# Designing a minibinder against the RNA helicase CshA

The target is the DEAD-box ATP-dependent RNA helicase CshA from Eubacteriales.

Target sequence: MKDPVTISIKKEEVTLDTIKQDVVETTDRKKQDALCTVLDQDNPFMAIIFCRTKRRADELEIALYRRGYNCEKIHSDIIQSKRERIMKTFRHGDFQYLIATDVASRGLDISGVSHIYNYDIPESVENYIHRIGRTGRAGEEGYTCLFIDPKDKGMLAEIEKTIKFKIPRRKLD

Starting binder: RRRRRRDDDDDYFENQRERNRQRRRLFRAFAKQFGIDPLSSDDDSESEKEFFRQLNKAFFKAFARRLRARRRQ

Predicted starting complex, target first:
Amino acid sequence: MKDPVTISIKKEEVTLDTIKQDVVETTDRKKQDALCTVLDQDNPFMAIIFCRTKRRADELEIALYRRGYNCEKIHSDIIQSKRERIMKTFRHGDFQYLIATDVASRGLDISGVSHIYNYDIPESVENYIHRIGRTGRAGEEGYTCLFIDPKDKGMLAEIEKTIKFKIPRRKLD
Amino acid sequence: RRRRRRDDDDDYFENQRERNRQRRRLFRAFAKQFGIDPLSSDDDSESEKEFFRQLNKAFFKAFARRLRARRRQ
């Protein structure tokens, strides 16, 4: 029975008690299959999937589309008018999964999404906080799942140290 | 580079199509219940916000039930 943990990094405040967090231990080679297993189990109405780079977002969008998932991507090469159209169609439920990079997600009004998938570990704890802060707001519950490769364990430890919480490991079987 | 056989891809693809159809049916039912035309861009923003809030809650409840069941095993 602990006071809510509020993390503030450069005016980005996130209250963690409404956000359920999981980690999936996998490999870069197996990540797409792991993601799809998780998406099938969770079946969120709307979710954001974060990639480290534009190229990884491009590749993931193609892979998910080929498997029948309703998804769109947004990253820094997308002009403002197209970004606005993508966000409008997302809020109207035209597609289920928004694939984004950290840079592109800044300035998007997508608060209230219930699920955040960190397909790639963020480059910093600040980026992690920013990503998961897109859910769990205004009394709503949220969920986030982080997929890691063994080489990501150092960054994961930094995240867990900063949030003062060891994130549960989720099994996919 | 590995390629899956077409038969395996067809089975997986059909499962996702069924989930997409179910999602669209639920979306349309909620829109009707809230008096929202999902194809209109002129909807009242307050009604639209409440619509999505309720829709997200319903999906999150189902997810939370499944997550608790998995963790008990």
């Amino acid at each position: 029975m602990k006071d809510p943990v509020t993390i503030s990094i450069k005016k980005e405040e996130v209250t963690l008690d409404t956000i359920k967090q999981d980690v999936v231990e996998t490999t870069d080679r197996k990540k797409q299959d792991a993601l799809c297993t998780v998406l099938d189990q969770d079946n969120p109405f709307m979710a954001i999937i974060f990639c480290r780079t534009k190229r990884r977002a491009d590749e993931l969008e193609i892979a998910l589309y080929r498997r029948g998932y309703n998804c769109e991507k947004i990253h820094s090469d997308i002009i403002q008018s197209k970004r606005e159209r993508i966000m409008k169609t997302f809020r109207h439920g035209d597609f289920q999964y928004l694939i984004a990079t950290d840079v592109a997600s800044r300035g998007l009004d997508i608060s209230g999404v219930s699920h955040i998938y960190n397909y790639d570990i963020p480059e910093s704890v600040e980026n992690y906080i920013h990503r998961i802060g897109r859910t769990g707001r205004a009394g709503e519950e949220g969920y986030t799942c982080l997929f890691i490769d063994p080489k990501d364990k150092g960054m994961l430890a930094e995240i867990e140290k900063t949030i003062k919480f060891k994130i549960p490991r989720r099994k996919l079987d | 580079r590995r390629r899956r056989r077409r038969d395996d891809d067809d089975d997986y693809f059909e499962n996702q199509r069924e989930r997409n159809r179910q999602r669209r049916r639920l979306f349309r039912a909620f829109a009707k219940q809230f008096g929202i035309d999902p194809l209109s861009s002129d909807d009242d923003s307050e009604s639209e916000k409440e619509f999505f809030r309720q829709l997200n809650k319903a999906f999150f409840k189902a997810f939370a039930r499944r997550l608790r069941a998995r963790r008990r095993q």

All structures and binding outcomes here are computed predictions, and none is measured.

## Variant 1

What do D44E and L67R do to the starting binder?

Result: They bring a predicted gain, and this becomes the working design. In the binder's loop, Asp44 has no regular partner, whereas the longer Glu44 forms a salt bridge with target Arg91. On helix 2, Arg67 trades leucine's contact with target Lys20 for a salt bridge to target Asp22, still resting against Tyr143. Either new charge pair could be responsible.

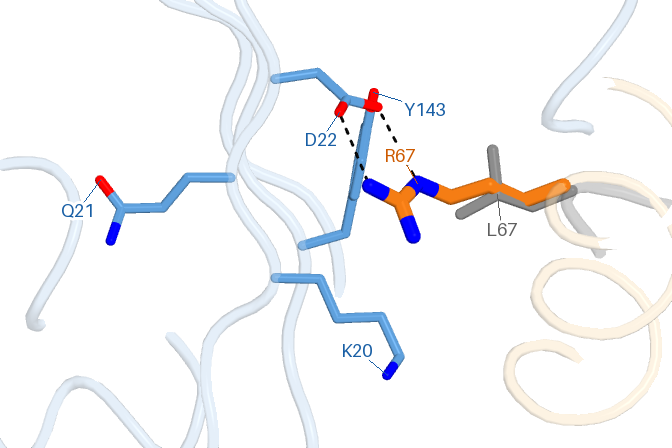
L67R beside target Lys20, Asp22 and Tyr143, with the old side chain gray, the new one orange and target residues blue. Here and below, any dashes link polar atoms that lie close in one sampled model; the text counts only contacts that most of the models share.

## Variant 2

How does the working design respond to R23M, K57R and R67F?

Result: The predicted loss is large, and the replacements are dropped. No reliable complex emerges. Methionine cannot reproduce the hydrogen bonds from binder Arg23, on helix 1, to the target backbone at Phe45 and Gly93, nor can phenylalanine bridge to target Asp22. Both may matter, while binder Lys57 only grazes target Glu140.

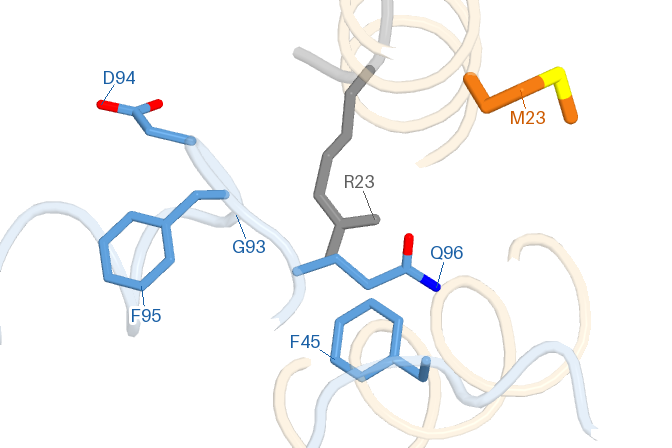
R23M, overlaid on the earlier pose, near target Phe45, Gly93 and Gln96.

## Variant 3

What follows from Y12E, F59V and F63Y?

Result: They are predicted to impair binding severely and are not kept. The binder's placement becomes uncertain. In the working design, its Tyr12 meets target Arg67, its Phe59 meets target Phe45, and its Phe63 lies against target Asp42, His115 and Tyr143. Removing two rings and adding a hydroxyl to another plausibly disrupts this packing.

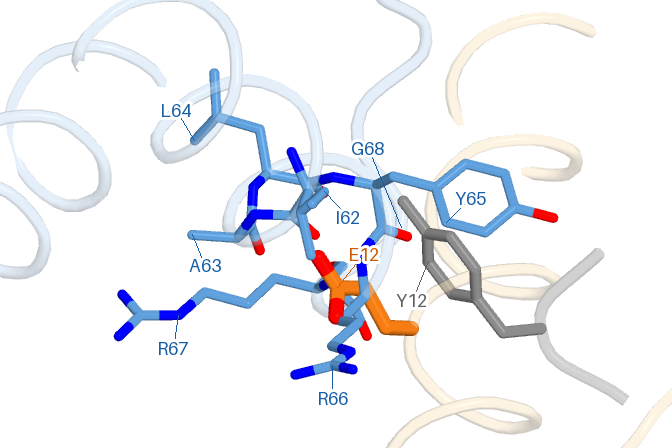
Y12E, overlaid on the earlier pose, near target Arg66, Arg67 and Gly68.

## Variant 4

What does E48F do alone?

Result: It is predicted to improve binding and joins the working design. Glu48, on binder helix 2, lacks a lasting partner, but Phe48 settles against target Arg91 and His92, whose flat side-chain groups probably suit an aromatic ring. Elsewhere, binder Arg19 gains a salt bridge to target Asp40, and binder Asp43 reaches target His92.

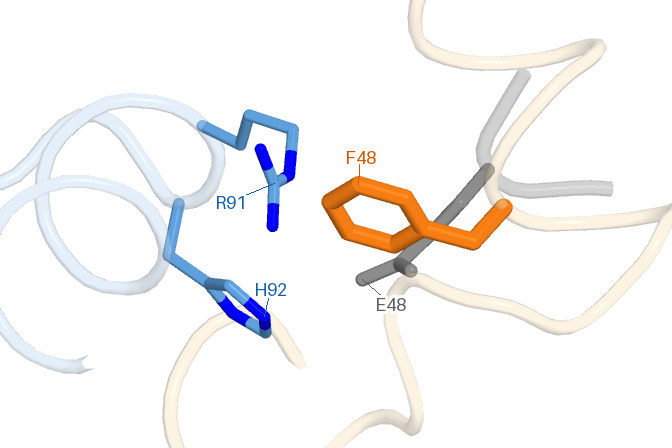
E48F beside target Arg91 and His92.

## Variant 5

How do R24K, F27Y, F48D and R68A fare?

Result: The predicted effect is negative, so the working design stands. Binder Lys24 loses arginine's salt bridge to target Asp94, and binder Asp48 gives up the ring's contacts with target Arg91 and His92. These losses may outweigh a new hydrogen bond from binder Tyr27 to the target's His92 backbone. Binder position 68 stays unengaged.

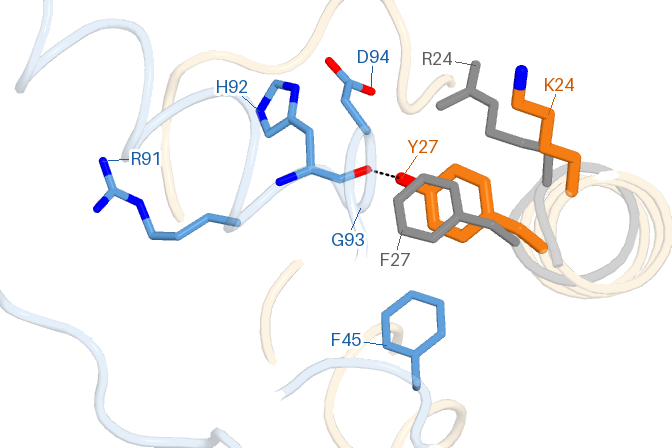
F27Y and R24K near target Phe45, His92 and Asp94.

## Variant 6

What happens with R19M, K57F and F59L?

Result: They are predicted to diminish binding sharply and are discarded. With no dependable complex, only the old contacts offer clues. Neutral methionine cannot replace the salt bridge from binder Arg19 to target Asp40, and leucine removes the ring facing target Phe45. Binder Phe57 also offers no charge to complement target Glu140.

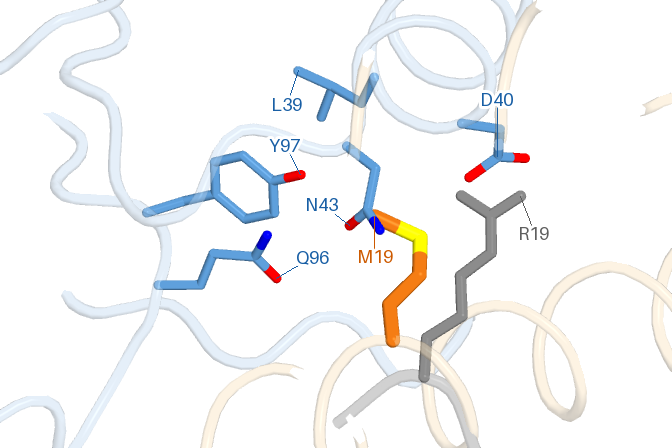
R19M, overlaid on the earlier pose, near target Asp40, Asn43 and Gln96.

## Variant 7

What is the effect of F13Y, F27E, F63W and R66N?

Result: A large predicted loss rules the set out, and the binding arrangement is unresolved. Binder Glu27 would put a charge where a ring covers target Phe45 and His92. Near target Asp42, binder Trp63 may be too bulky and Asn66 too short for arginine's backbone hydrogen bond. Binder Tyr13 adds a hydroxyl near target Arg67, with unknown effect.

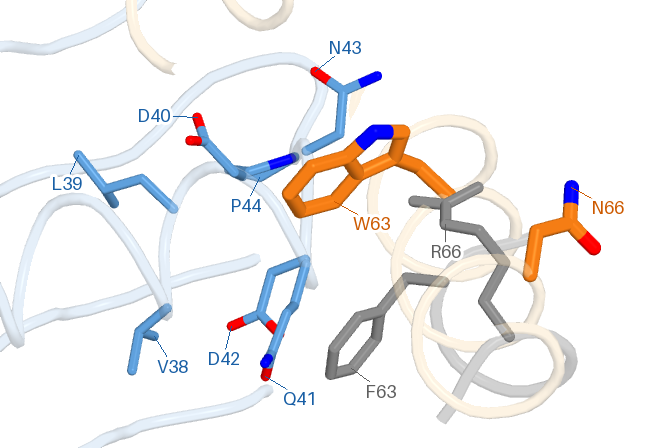
F63W and R66N, overlaid on the earlier pose, near target Gln41, Asp42 and Asn43.

## Variant 8

What comes of N56I and F59Y on helix 2?

Result: The predicted effect is strongly negative, and neither is retained. The variant cannot be placed with confidence. Beforehand, binder Asn56 only brushes target Met46, Gly112 and Ser114, while binder Phe59 rests on target Phe45. Either isoleucine's branching or tyrosine's hydroxyl could fit poorly here.

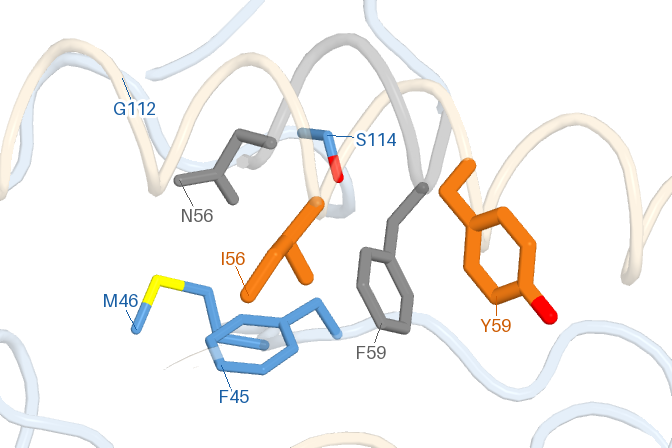
N56I and F59Y, overlaid on the earlier pose, near target Phe45, Met46 and Gly112.

## Variant 9

What if F59Y comes with R2K and F27Y?

Result: This set is predicted to impair binding greatly and is left behind. Both tyrosines keep touching target Phe45 and add hydrogen bonds, binder Tyr27 to the target's Arg91 backbone and binder Tyr59 to target Asn43. Binder position 2 remains unengaged. However, binder Asp43 loses contact with target His92, and binder Arg67 nears the like-charged target Lys20, which may contribute.

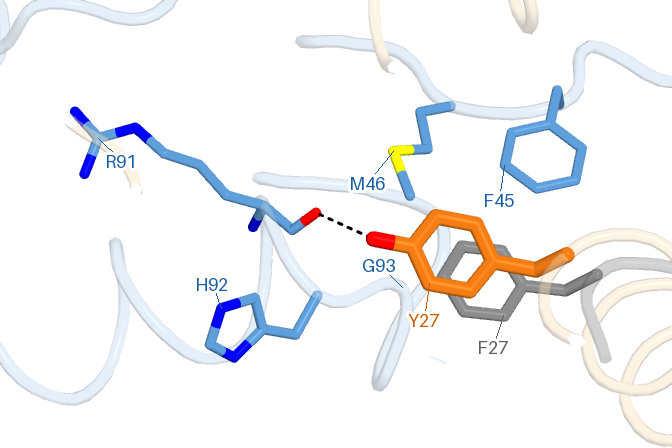
F27Y beside target Phe45, Arg91 and His92.

## Variant 10

How do D43T and F60L affect the design?

Result: The predicted loss is large, with no trustworthy complex, and both are dropped. Threonine lacks the charge that pairs binder Asp43 with target Arg91. Leucine probably covers less of the surface that binder Phe60 occupies, including target His115, Gly142 and Tyr143. The two effects cannot be separated.

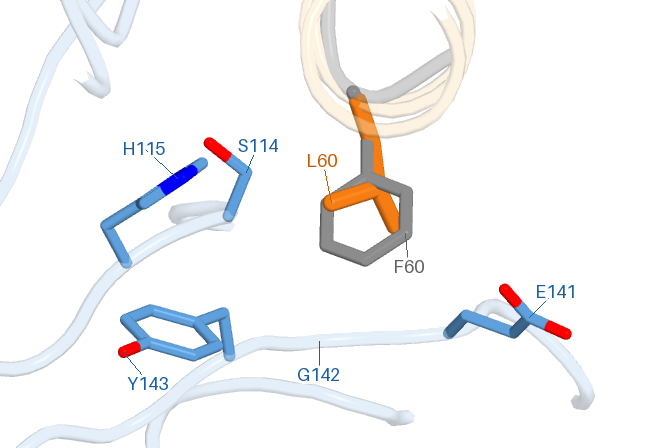
F60L near target His115, Glu141, Gly142 and Tyr143.

## Variant 11

What do Y12F, F13I, N20D and K57R do together?

Result: They are predicted to boost binding, and all are carried forward. Binder Arg57 turns a glancing contact with target Glu140 into a salt bridge. Binder Asp20 hydrogen-bonds to target Asn70 instead of the Gly68 backbone, and the binder's loop gains hydrogen bonds to target Lys88 and His92. These additions apparently outweigh what is surrendered: binder Phe12 loses tyrosine's bonds to target Asp40 and Tyr69, and binder Ile13 retains only target Arg67 as a partner.

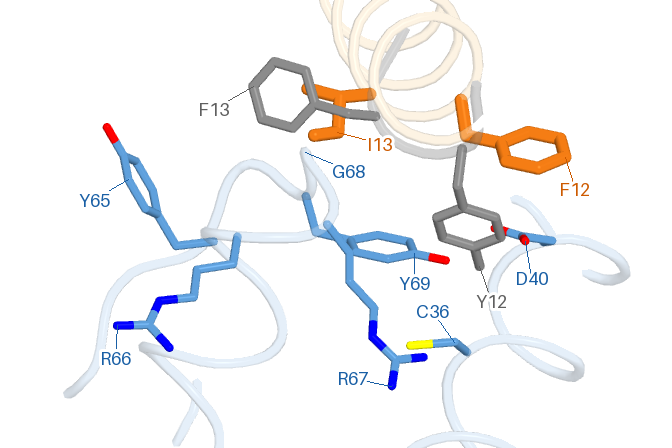
Y12F and F13I near target Asp40, Arg67 and Tyr69.

## Variant 12

What does F59Y do by itself?

Result: It is predicted to diminish binding greatly, so the binder keeps Phe59. Tyrosine still meets target Phe45 and adds hydrogen bonds to target Asn43 and Gln96, but the binder shifts, and its loop loses polar links to target Lys88 and His92. The hydroxyl seems hard to accommodate without disturbing other contacts, consistent with variants 8 and 9.

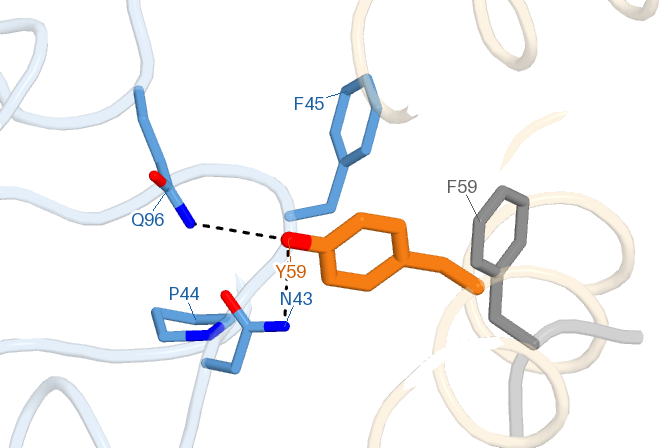
F59Y near target Asn43, Phe45 and Gln96, with the old binder overlaid on the new pose.

## Variant 13

Where do F12Y, S41D and F52T lead?

Result: The predicted effect is positive, and all enter the working design. Binder Tyr12 regains its hydrogen bonds to target Asp40 and Tyr69. In the binder's loop, Asp41 replaces a backbone hydrogen bond to target Lys88 with a salt bridge. Binder Thr52 loses phenylalanine's contact with target Arg91 and only skims Met46, Ser111 and Gly112, so the polar gains may compensate for lighter packing.

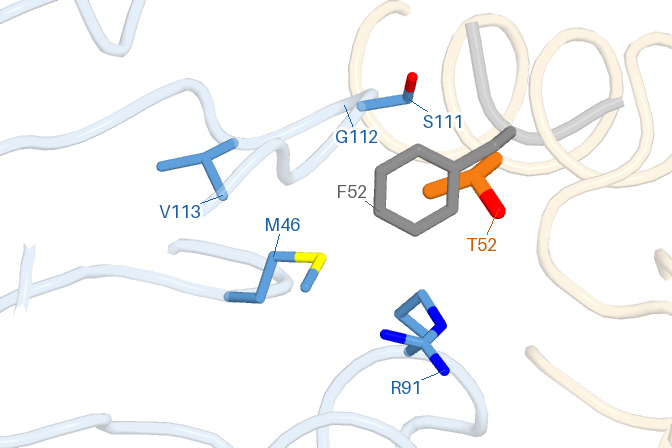
F52T near target Met46, Arg91, Ser111 and Gly112.

## Variant 14

How do S40W and R66Y turn out?

Result: They give a large predicted loss and are set aside. No convincing complex is found. Binder Ser40 bonds to target His92 through its backbone, an arrangement that bulky tryptophan could distort. Tyrosine may also fail to reproduce the hydrogen bonds from binder Arg66 to the target backbone at Gln41 and Asp42.

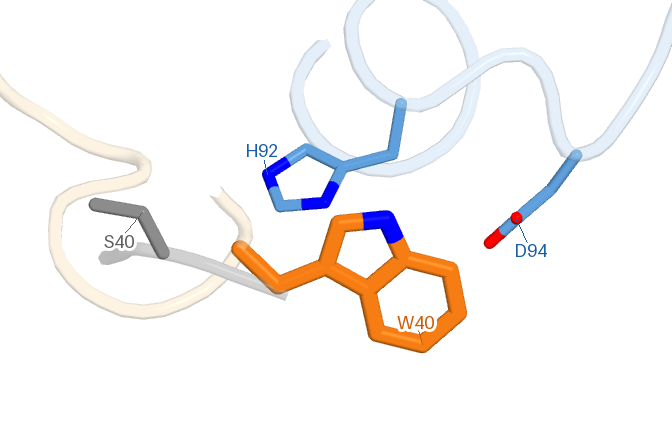
S40W, overlaid on the earlier pose, near target His92 and Asp94.

## Variant 15

What changes with Y12W, I13V, F48A and K49Q?

Result: The predicted effect is strongly negative, and none is adopted. Binder Trp12 forfeits the hydrogen bonds to target Asp40 and Tyr69, although binder Val13 still touches target Arg67. Binder Ala48 loses a light contact with target Arg91 and His92, and binder Gln49 leaves target Ser111. The loop's salt bridges from Asp41 to target Lys88 and Asp43 to target Arg91 also vanish, suggesting a wider disturbance.

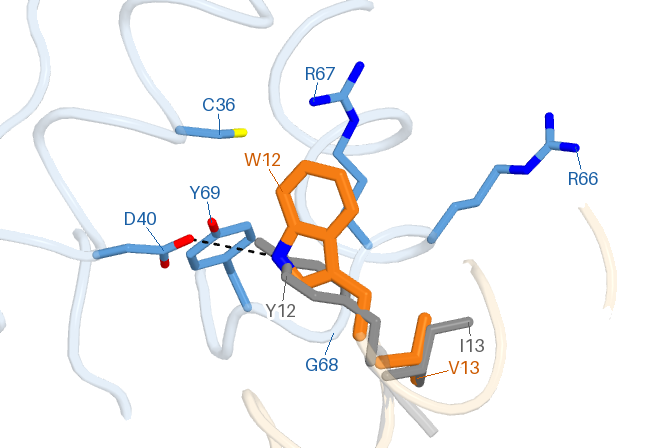
Y12W and I13V near target Asp40, Arg67 and Tyr69.

## Variant 16

What about R1L, A58L and A62Q?

Result: Predicted binding is essentially unchanged, and the working design stays. None of these binder positions engages the target consistently before or after, which probably explains the tolerance. Binder Phe59 picks up target Pro44, while binder Asn56 loses some packing.

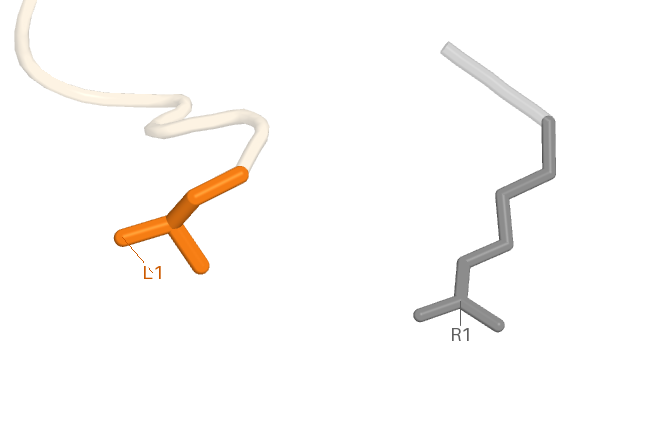
R1L, with the old binder overlaid on the new pose and no target residue near enough to draw.

## What does this target want from a binder?

The best design overall is variant 13, a large predicted gain over the start. It carries F13I, N20D, S41D, D44E, E48F, F52T, K57R and L67R.

Final binder: RRRRRRDDDDDYIENQRERDRQRRRLFRAFAKQFGIDPLSDDDESESFKEFTRQLNRAFFKAFARRRRARRRQ

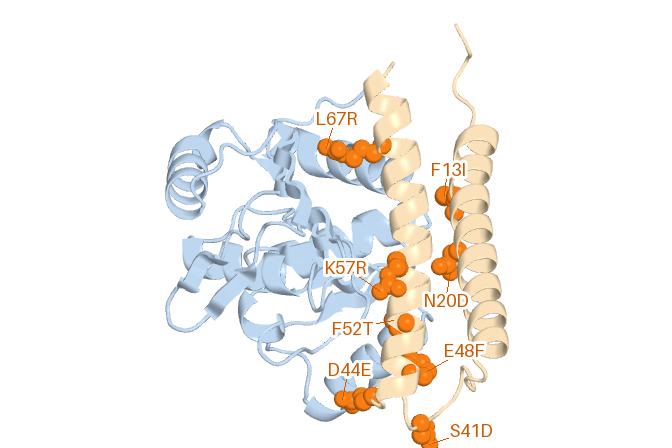
The final complex, with the target pale blue, the binder pale orange and side chains that differ from the start as orange spheres.

The predictions favor an aromatic core, with binder Phe27 and Phe59 against target Phe45, and binder Phe60 and Phe63 against target His115 and Tyr143. Single replacements support phenylalanine over tyrosine at binder position 59 and over glutamate at 48. Other preferences are inferred from contacts and grouped replacements.

Around that core, they favor complementary charges. The binder's acidic Asp41, Asp43 and Glu44 face target Lys88 and Arg91, while its Arg19, Arg57 and Arg67 pair with target Asp40, Glu140 and Asp22, respectively. Binder Arg23 and Arg66 supply long hydrogen-bond donors to the target backbone, and binder Tyr12 and Asp20 add further hydrogen bonds.

The predictions argue against combinations that shrink the core rings, make them polar, strip out these arginines or disturb the acidic loop. Extra hydrogen bonds alone are a poor guide: binder Tyr59 adds them, yet every variant carrying it shows a large predicted loss.